Biochemist: The target is a DUF2116 family Zn-ribbon domain-containing protein: METKGKHCGHCGEPLAGRADKKFCSDQCRARSGNQRKLQDRGERAMRDINLVLRRNRQILQRFSPEGKTTLRREALSLAGFDFRYLTHLYRTQKGNTYHFCYDYGYLLLPEEKVLIVNHQAYMER

The starting nanobody, numbered sequentially, is: QVQLVESGGGLAKPGGSLRLSCVATGTAFDTLIMGWYRQAPGKDRELVAEIVEDFPPDYADSVKGRFTISRDDAKNAVYLQMSDLKSEDTAVYYCNIIGKLLDDPSGRLYSYWGQGTRVTVSS

A model of the two together, with the target as the first chain:
């Protein structure tokens, strides 16, 4: 249907000049590009963060297939676990705080160890 | 600080039983993990059994169905009931308790180990 741009792609003003012209000025061209970049940045950030969280969960699950495991902290680091990303915290009645990536979580232990747990039904309360 | 005193080791025959005890004394302590490890001559220390908070106990494959870990919070104690003993169970058994000191406002977790109690299984 549209064969040629008739209006500026950013401000909507009528275009004059070459048939292949898409913006009325270099300023509108830059503003349109910047607006699209801002919108795309938000979507990319959400996707990238979720990929890290999913990878973190897969690493925890791989080391703890039965849902509870103690291992060396360095094993998580070598597998590529990113300690900066978590979905939520769960604080037990005794005040221990687990860091969860979806349905798997961890707690840092003394002597460079880590405790991995899976989500338990009582943790939903 | 916290001291762990282990007892109950000794000599047993194959098929026999022993009960290990570990009692924590000293500063008031809120436990997160209570466990038993063992180290046979020439081998690395390995986990035998542990209790983490209210999760079901976990056991090494080599002892499943033969050993039972339990705890008595009133006595600050953890036990290992060993049944159907085999020669490969011969080792020094160590108690490990991880938890928080009740008088430490930082909430830091501390790890304490017992001195070890020897178990020898021979015919």
């Amino acid at each position: 249907m549209e064969t040629k741009g008739k209006h500026c792609g950013h401000c909507g003003e009528p275009l004059a000049g070459r048939a292949d012209k898409k913006f009325c000025s270099d300023q509108c061209r830059a503003r349109s590009g910047n607006q699209r970049k801002l919108q795309d940045r938000g979507e990319r950030a959400m996707r990238d963060i979720n990929l890290v969280l999913r990878r973190n969960r897969q690493i925890l699950q791989r080391f703890s297939p039965e849902g509870k495991t103690t291992l060396r902290r360095e094993a998580l680091s070598l597998a590529g676990f990113d300690f900066r990303y978590l979905t939520h915290l769960y604080r037990t009645q005794k005040g221990n705080t687990y860091h969860f990536c979806y349905d798997y979580g961890y707690l840092l232990l003394p002597e460079e160890k880590v405790l991995i747990v899976n989500h338990q039904a009582y943790m939903e309360r | 600080q916290v001291q762990l005193v282990e007892s109950g080791g000794g000599l047993a025959k194959p098929g026999g039983s022993l009960r290990l005890s570990c009692v924590a004394t000293g500063t008031a302590f809120d436990t997160l993990i209570m466990g038993w490890y063992r180290q046979a001559p020439g081998k690395d220390r390995e986990l035998v059994a542990e209790i983490v908070e209210d999760f079901p106990p976990d056991y090494a494959d080599s002892v499943k169905g033969r050993f039972t870990i339990s705890r008595d919070d009133a006595k600050n104690a953890v036990y290992l009931q060993m049944s159907d003993l085999k020669s490969e169970d011969t080792a020094v058994y160590y108690c490990n308790i991880i938890g928080k000191l009740l008088d430490d406002p930082s909430g830091r977790l501390y790890s304490y180990w017992g001195q070890g109690t020897r178990v020898t299984v021979s015919s």

Structural biologist: All structures and outcomes here are computed predictions, with no binding measurements behind them.

Biochemist: What does E50P do? The binder's Glu50, in CDR2, forms a salt bridge with target Lys68.

Structural biologist: It is predicted to be strongly deleterious, leaving no reliable binding pose. Proline removes the charge and may distort the backbone.

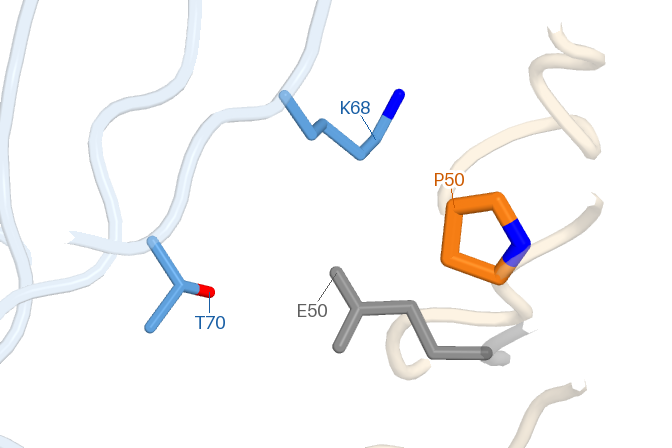
E50P near target Lys68 and Thr70, with the old side chain gray, the new one orange and target residues blue. Dashes in these pictures mark polar contacts in a single prediction; a bond that most other predictions lack is treated as absent in the text.

Biochemist: What about E53L, F55E and D58Q, all in CDR2? Glu53 hydrogen-bonds to target Asn96 and Tyr98, Phe55 rests against target Lys68, Val117 and Gln120, and Asp58 pairs with that lysine.

Structural biologist: This mutant ranks far lower and cannot be placed confidently. Swapping an interface ring for a charge may be costly, though the changes are not separated.

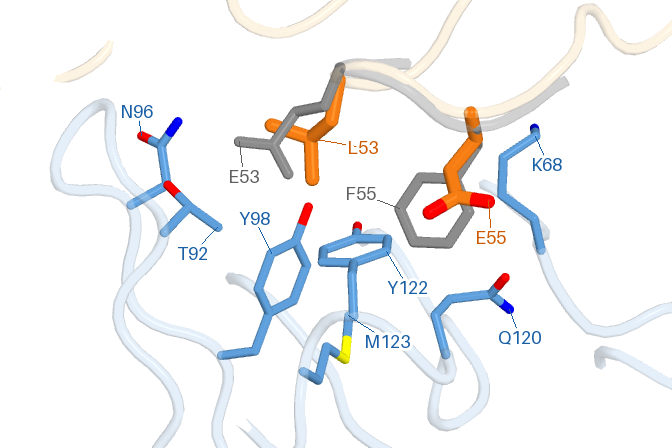
F55E and E53L, overlaid on the earlier pose, near target Lys68, Asn96 and Tyr98.

Biochemist: And L32F in CDR1, where leucine touches target Leu107?

Structural biologist: It is predicted to be neutral and is not kept. The ring also reaches target Leu109 and Leu115, but binder Glu53 stops resting against target Tyr98, perhaps offsetting that.

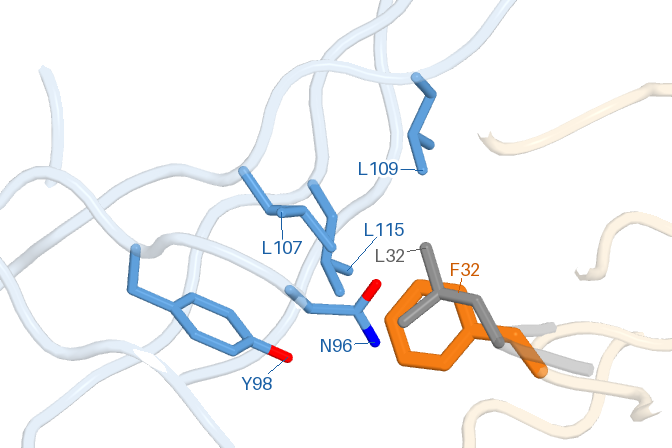
L32F beside target Leu107, Leu109 and Leu115.

Biochemist: D58T replaces the aspartate paired with target Lys68. What follows?

Structural biologist: The ranking holds, and Asp58 stays. Threonine hydrogen-bonds to the same lysine, apparently an adequate substitute.

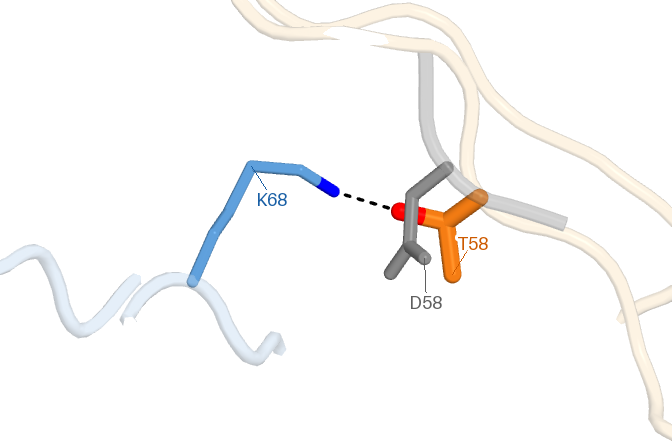
D58T beside target Lys68.

Biochemist: How about E53I, at the glutamate bonded to target Asn96 and Tyr98?

Structural biologist: It comes out neutral and is set aside. Isoleucine finds no steady partner, while binder Glu50 gains a hydrogen bond to target Thr70 and binder Asp54 meets target Tyr122. The glutamate's bonds seem replaceable.

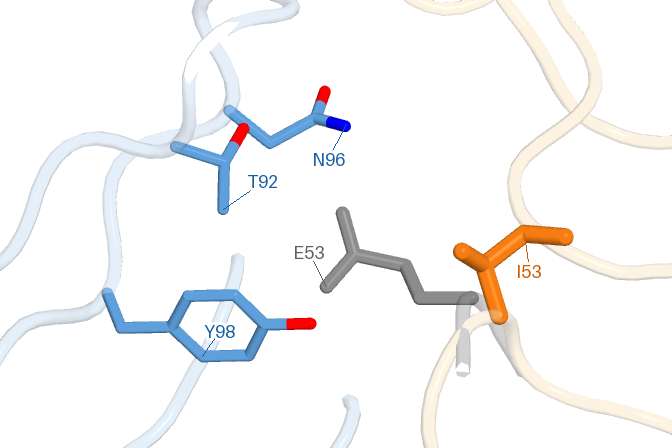
E53I near target Asn96 and Tyr98.

Biochemist: And D54G? This CDR2 aspartate has no steady target contact.

Structural biologist: It is predicted to improve binding, and this becomes the working design. The Gly54 backbone hydrogen-bonds to target Tyr122, although binder Glu53 loses its hold on target Tyr98. Glycine's flexibility may let the loop turn toward its new partner.

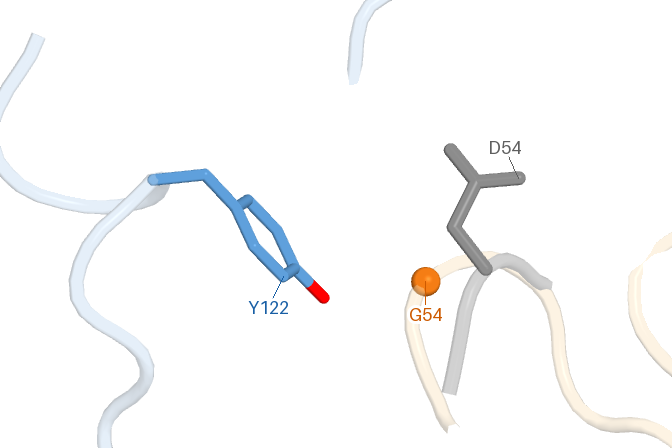
D54G beside target Tyr122.

Biochemist: What does L32F do on this background, where leucine touches target Asn96 and Leu107?

Structural biologist: It ranks about level, so leucine stays. Phenylalanine adds target Tyr98, Leu109 and Leu115, but binder Val52 loses Leu115, suggesting a trade of contacts.

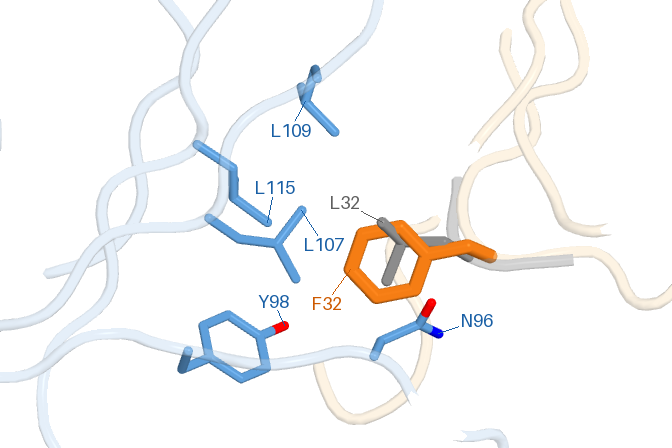
L32F among target Tyr98, Leu107, Leu109 and Leu115.

Biochemist: And I33M, at the CDR1 isoleucine lying against target Leu109?

Structural biologist: The prediction is neutral, and it is not adopted. Methionine, also hydrophobic, keeps that contact, while binder Lys100 gains a hydrogen bond to target Asn96.

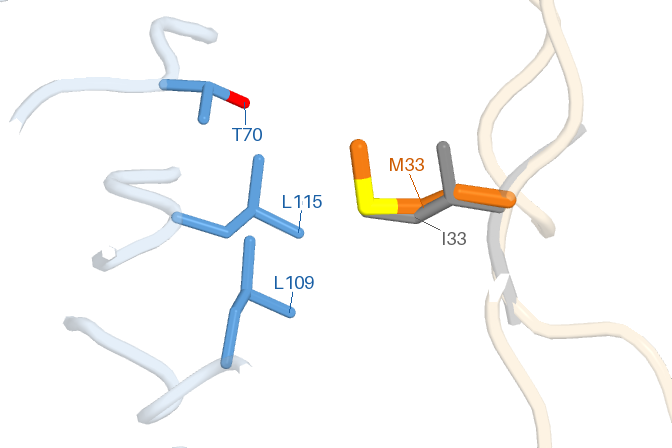
I33M beside target Leu109.

Biochemist: What of F55I with L109M and S111I in CDR3? Phe55 contacts target Lys68, Val117, Gln120 and Met123; the binder's Leu109 and Ser111 touch target Pro110.

Structural biologist: Together they are predicted to impair binding severely. No dependable pose emerges. Isoleucine may not cover the ring's broad footprint, but the CDR3 changes could also contribute.

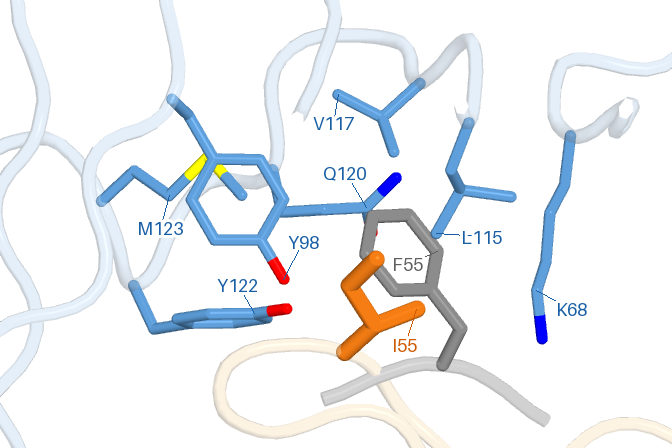
F55I near target Lys68, Val117, Gln120 and Met123.

Biochemist: How do L32V, E53D and F55Y fare? Leu32 meets target Asn96 and Leu107, Glu53 grazes target Lys94, Tyr98 and Tyr122, and Phe55 sits as before.

Structural biologist: They rank far lower. Asp53 forms a salt bridge with target Lys94, and Tyr55 keeps the ring's contacts while hydrogen-bonding to the target's Asn118 backbone. However, the shorter Val32 hardly reaches its partners and Gly54 loses its bond to target Tyr122, losses that may outweigh the gains.

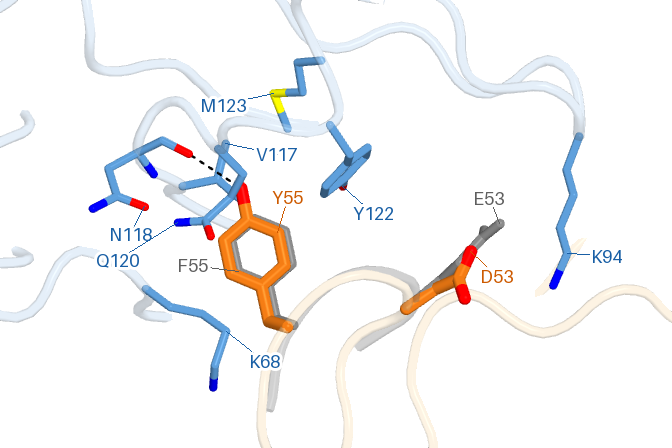
F55Y and E53D near target Lys94, Asn118 and Tyr122.

Biochemist: And F29L, L32F and I33M together in CDR1? Phe29 has no steady partner, Leu32 touches target Asn96 and Leu107, and Ile33 touches target Leu109.

Structural biologist: The combination is predicted to be beneficial, and all three join the working design. Phe32 adds target Leu109 and Leu115, Met33 keeps its partner, and Leu29 still has none. Binder Asp30 gains a salt bridge with target Lys94, while binder Glu53 and Lys100 hydrogen-bond to target Asn96. L32F and I33M were each neutral, so the loop may settle differently with all three, but F29L's share is unknown.

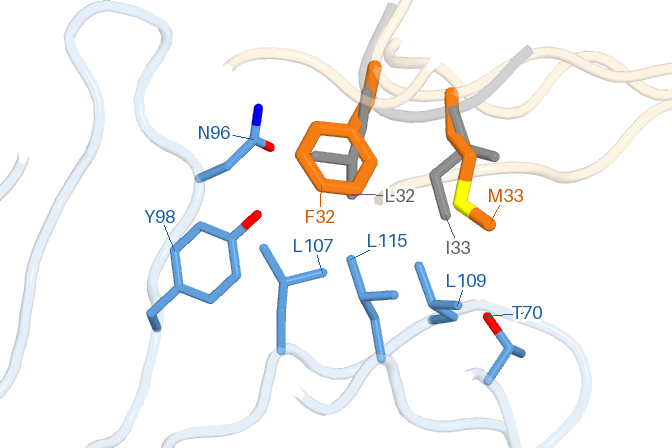
L32F and I33M near target Leu107, Leu109 and Leu115.

Biochemist: E50D shortens the acid paired with target Lys68. What happens?

Structural biologist: Its predicted effect is neutral, and Glu50 remains. Aspartate preserves the salt bridge, suggesting either length will serve.

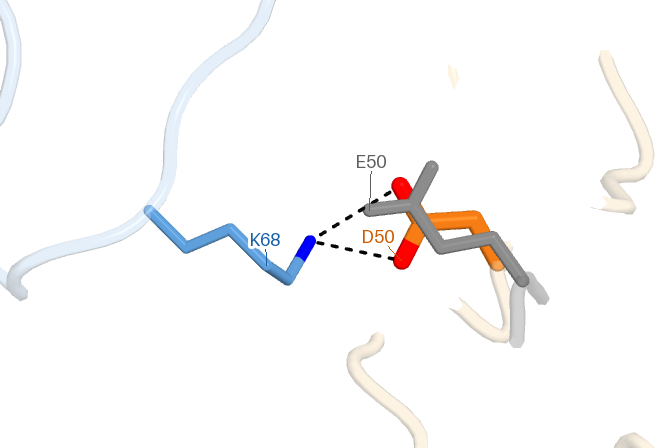
E50D beside target Lys68.

Biochemist: What about F32L, E53R and D58S? Phe32 covers the target's Asn96 and three leucines, Glu53 contacts target Lys94 and Asn96, and Asp58 pairs with target Lys68.

Structural biologist: This mutant ranks much lower, and its placement is uncertain. Arginine may repel target Lys94, while the other changes shrink a hydrophobic side chain and remove a charge.

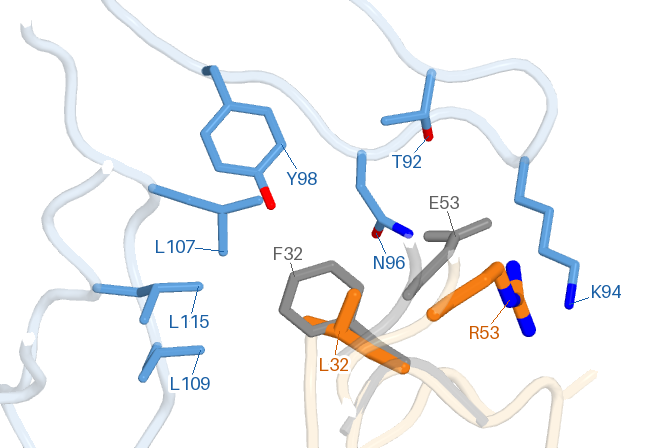
F32L and E53R, overlaid on the earlier pose, near target Lys94, Asn96 and Leu107.

Biochemist: And E50W, E53H and S111K? Glu50 pairs with target Lys68, Glu53 meets target Lys94 and Asn96, and Ser111 touches target Pro110 and Glu111.

Structural biologist: They are predicted to be highly deleterious, with no trustworthy pose. Removing two acids and adding a lysine plausibly suits this lysine-bearing surface poorly, and tryptophan may crowd it.

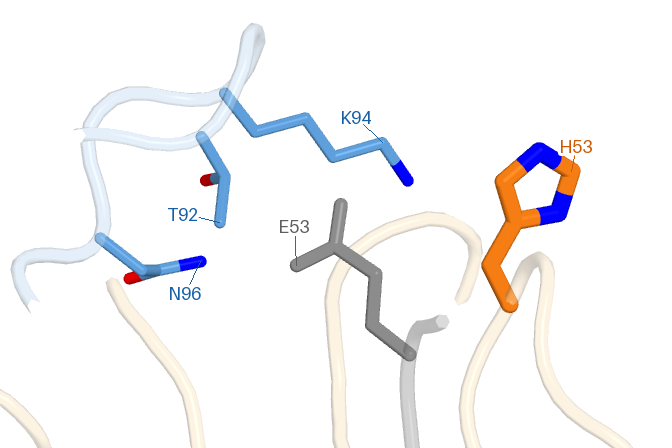
E53H, overlaid on the earlier pose, near target Lys94 and Asn96.

Biochemist: What does F55S do alone? The ring lies against target Lys68, Val117 and Gln120.

Structural biologist: It is predicted to impair binding. Serine touches and hydrogen-bonds to Lys68 but loses the other two. Binder Glu50 also loses its salt bridge, and Phe32 loses target Asn96 and Leu109. Despite some new contacts elsewhere, the ring's bulk seems to help seat the interface.

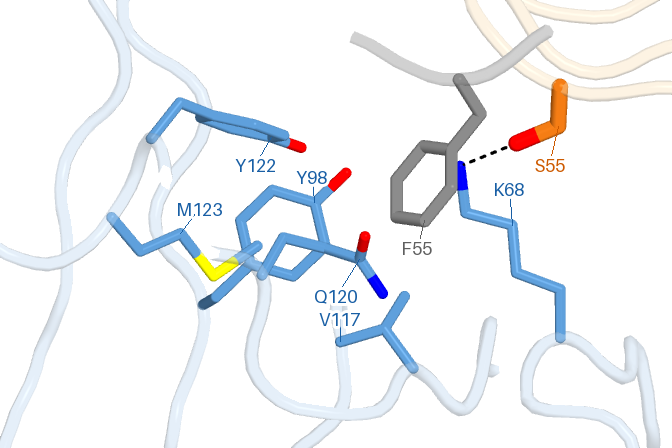
F55S near target Lys68, Val117 and Gln120.

Biochemist: How about F32H, F55G and L109N? Phe32 covers the target's leucines, Phe55 the patch around target Val117, and binder Leu109 meets target Pro110.

Structural biologist: The mutant ranks far lower, without a well-defined complex. Giving up hydrophobic side chains in all three loops probably removes too much packing.

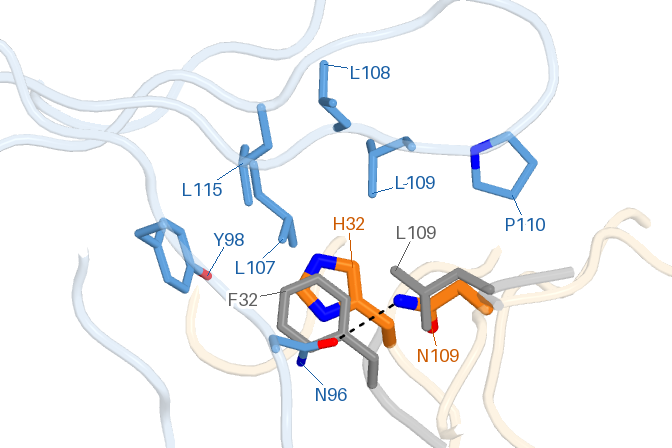
F32H and L109N near target Leu107, Leu109 and Pro110.

Biochemist: And F32R, V52P and L109E? Binder Phe32 and Leu109 sit as just described, and Val52, in CDR2, touches target Lys68.

Structural biologist: Predicted binding is greatly impaired, and the new contacts cannot be read reliably. Charges likely fit these nonpolar patches badly, and proline may strain CDR2.

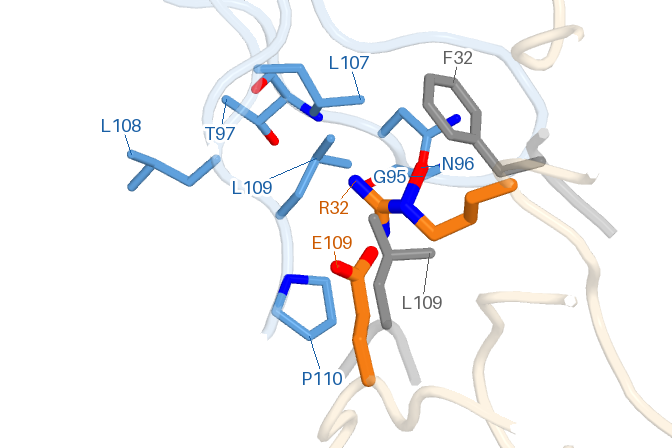
F32R and L109E near target Asn96, Leu107 and Pro110.

Biochemist: What of D58N, I98L and S111N? Asp58 pairs with target Lys68, CDR3's Ile98 touches target Pro110, and Ser111 meets target Pro110 and Glu111.

Structural biologist: These modest changes rank much lower, yielding no convincing pose. The fit around target Pro110 may be sensitive to shape, but the contacts do not settle the cause.

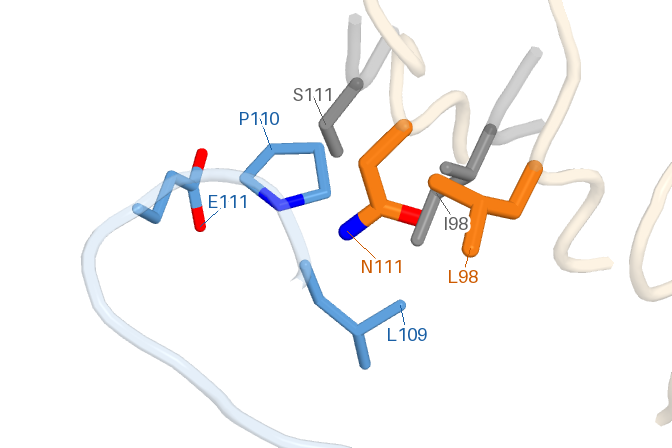
I98L and S111N near target Pro110 and Glu111.

Biochemist: Which design ranks highest overall?

Structural biologist: The one carrying F29L, L32F, I33M and D54G, which ranks far above the start and has a moderately confident predicted interface: QVQLVESGGGLAKPGGSLRLSCVATGTALDTFMMGWYRQAPGKDRELVAEIVEGFPPDYADSVKGRFTISRDDAKNAVYLQMSDLKSEDTAVYYCNIIGKLLDDPSGRLYSYWGQGTRVTVSS

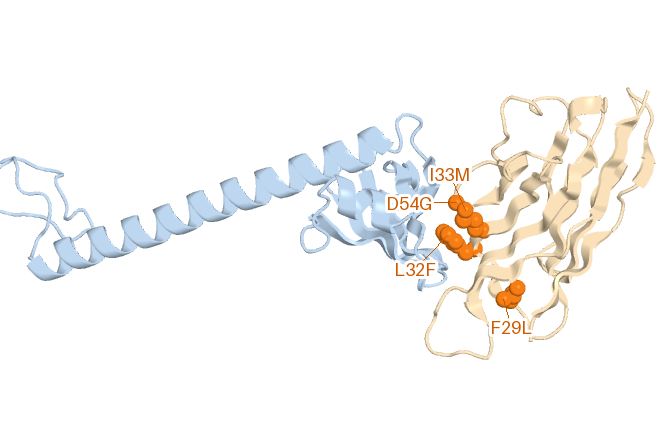
The final complex, with the target pale blue, the binder pale orange and changed side chains as orange spheres.

Biochemist: What does this target want from a binder?

Structural biologist: The predictions favor hydrophobic packing bordered by acids. Binder Phe32 and Met33, adopted together with Leu29, cover the target's leucine patch; Phe55 lies across target Lys68, Val117 and Gln120; and Gly54 offers its backbone to target Tyr122. Target Lys68 suits an acid at binder position 50 and aspartate or threonine at 58, while target Lys94 pairs with binder Asp30. Binder Ile98, Leu109 and Ser111 surround target Pro110.

They disfavor proline at binder position 50 and serine at 55. Added positive charge, polar replacements for the hydrophobic residues and reshaped CDR3 contacts also look risky, though that evidence comes only from combined changes.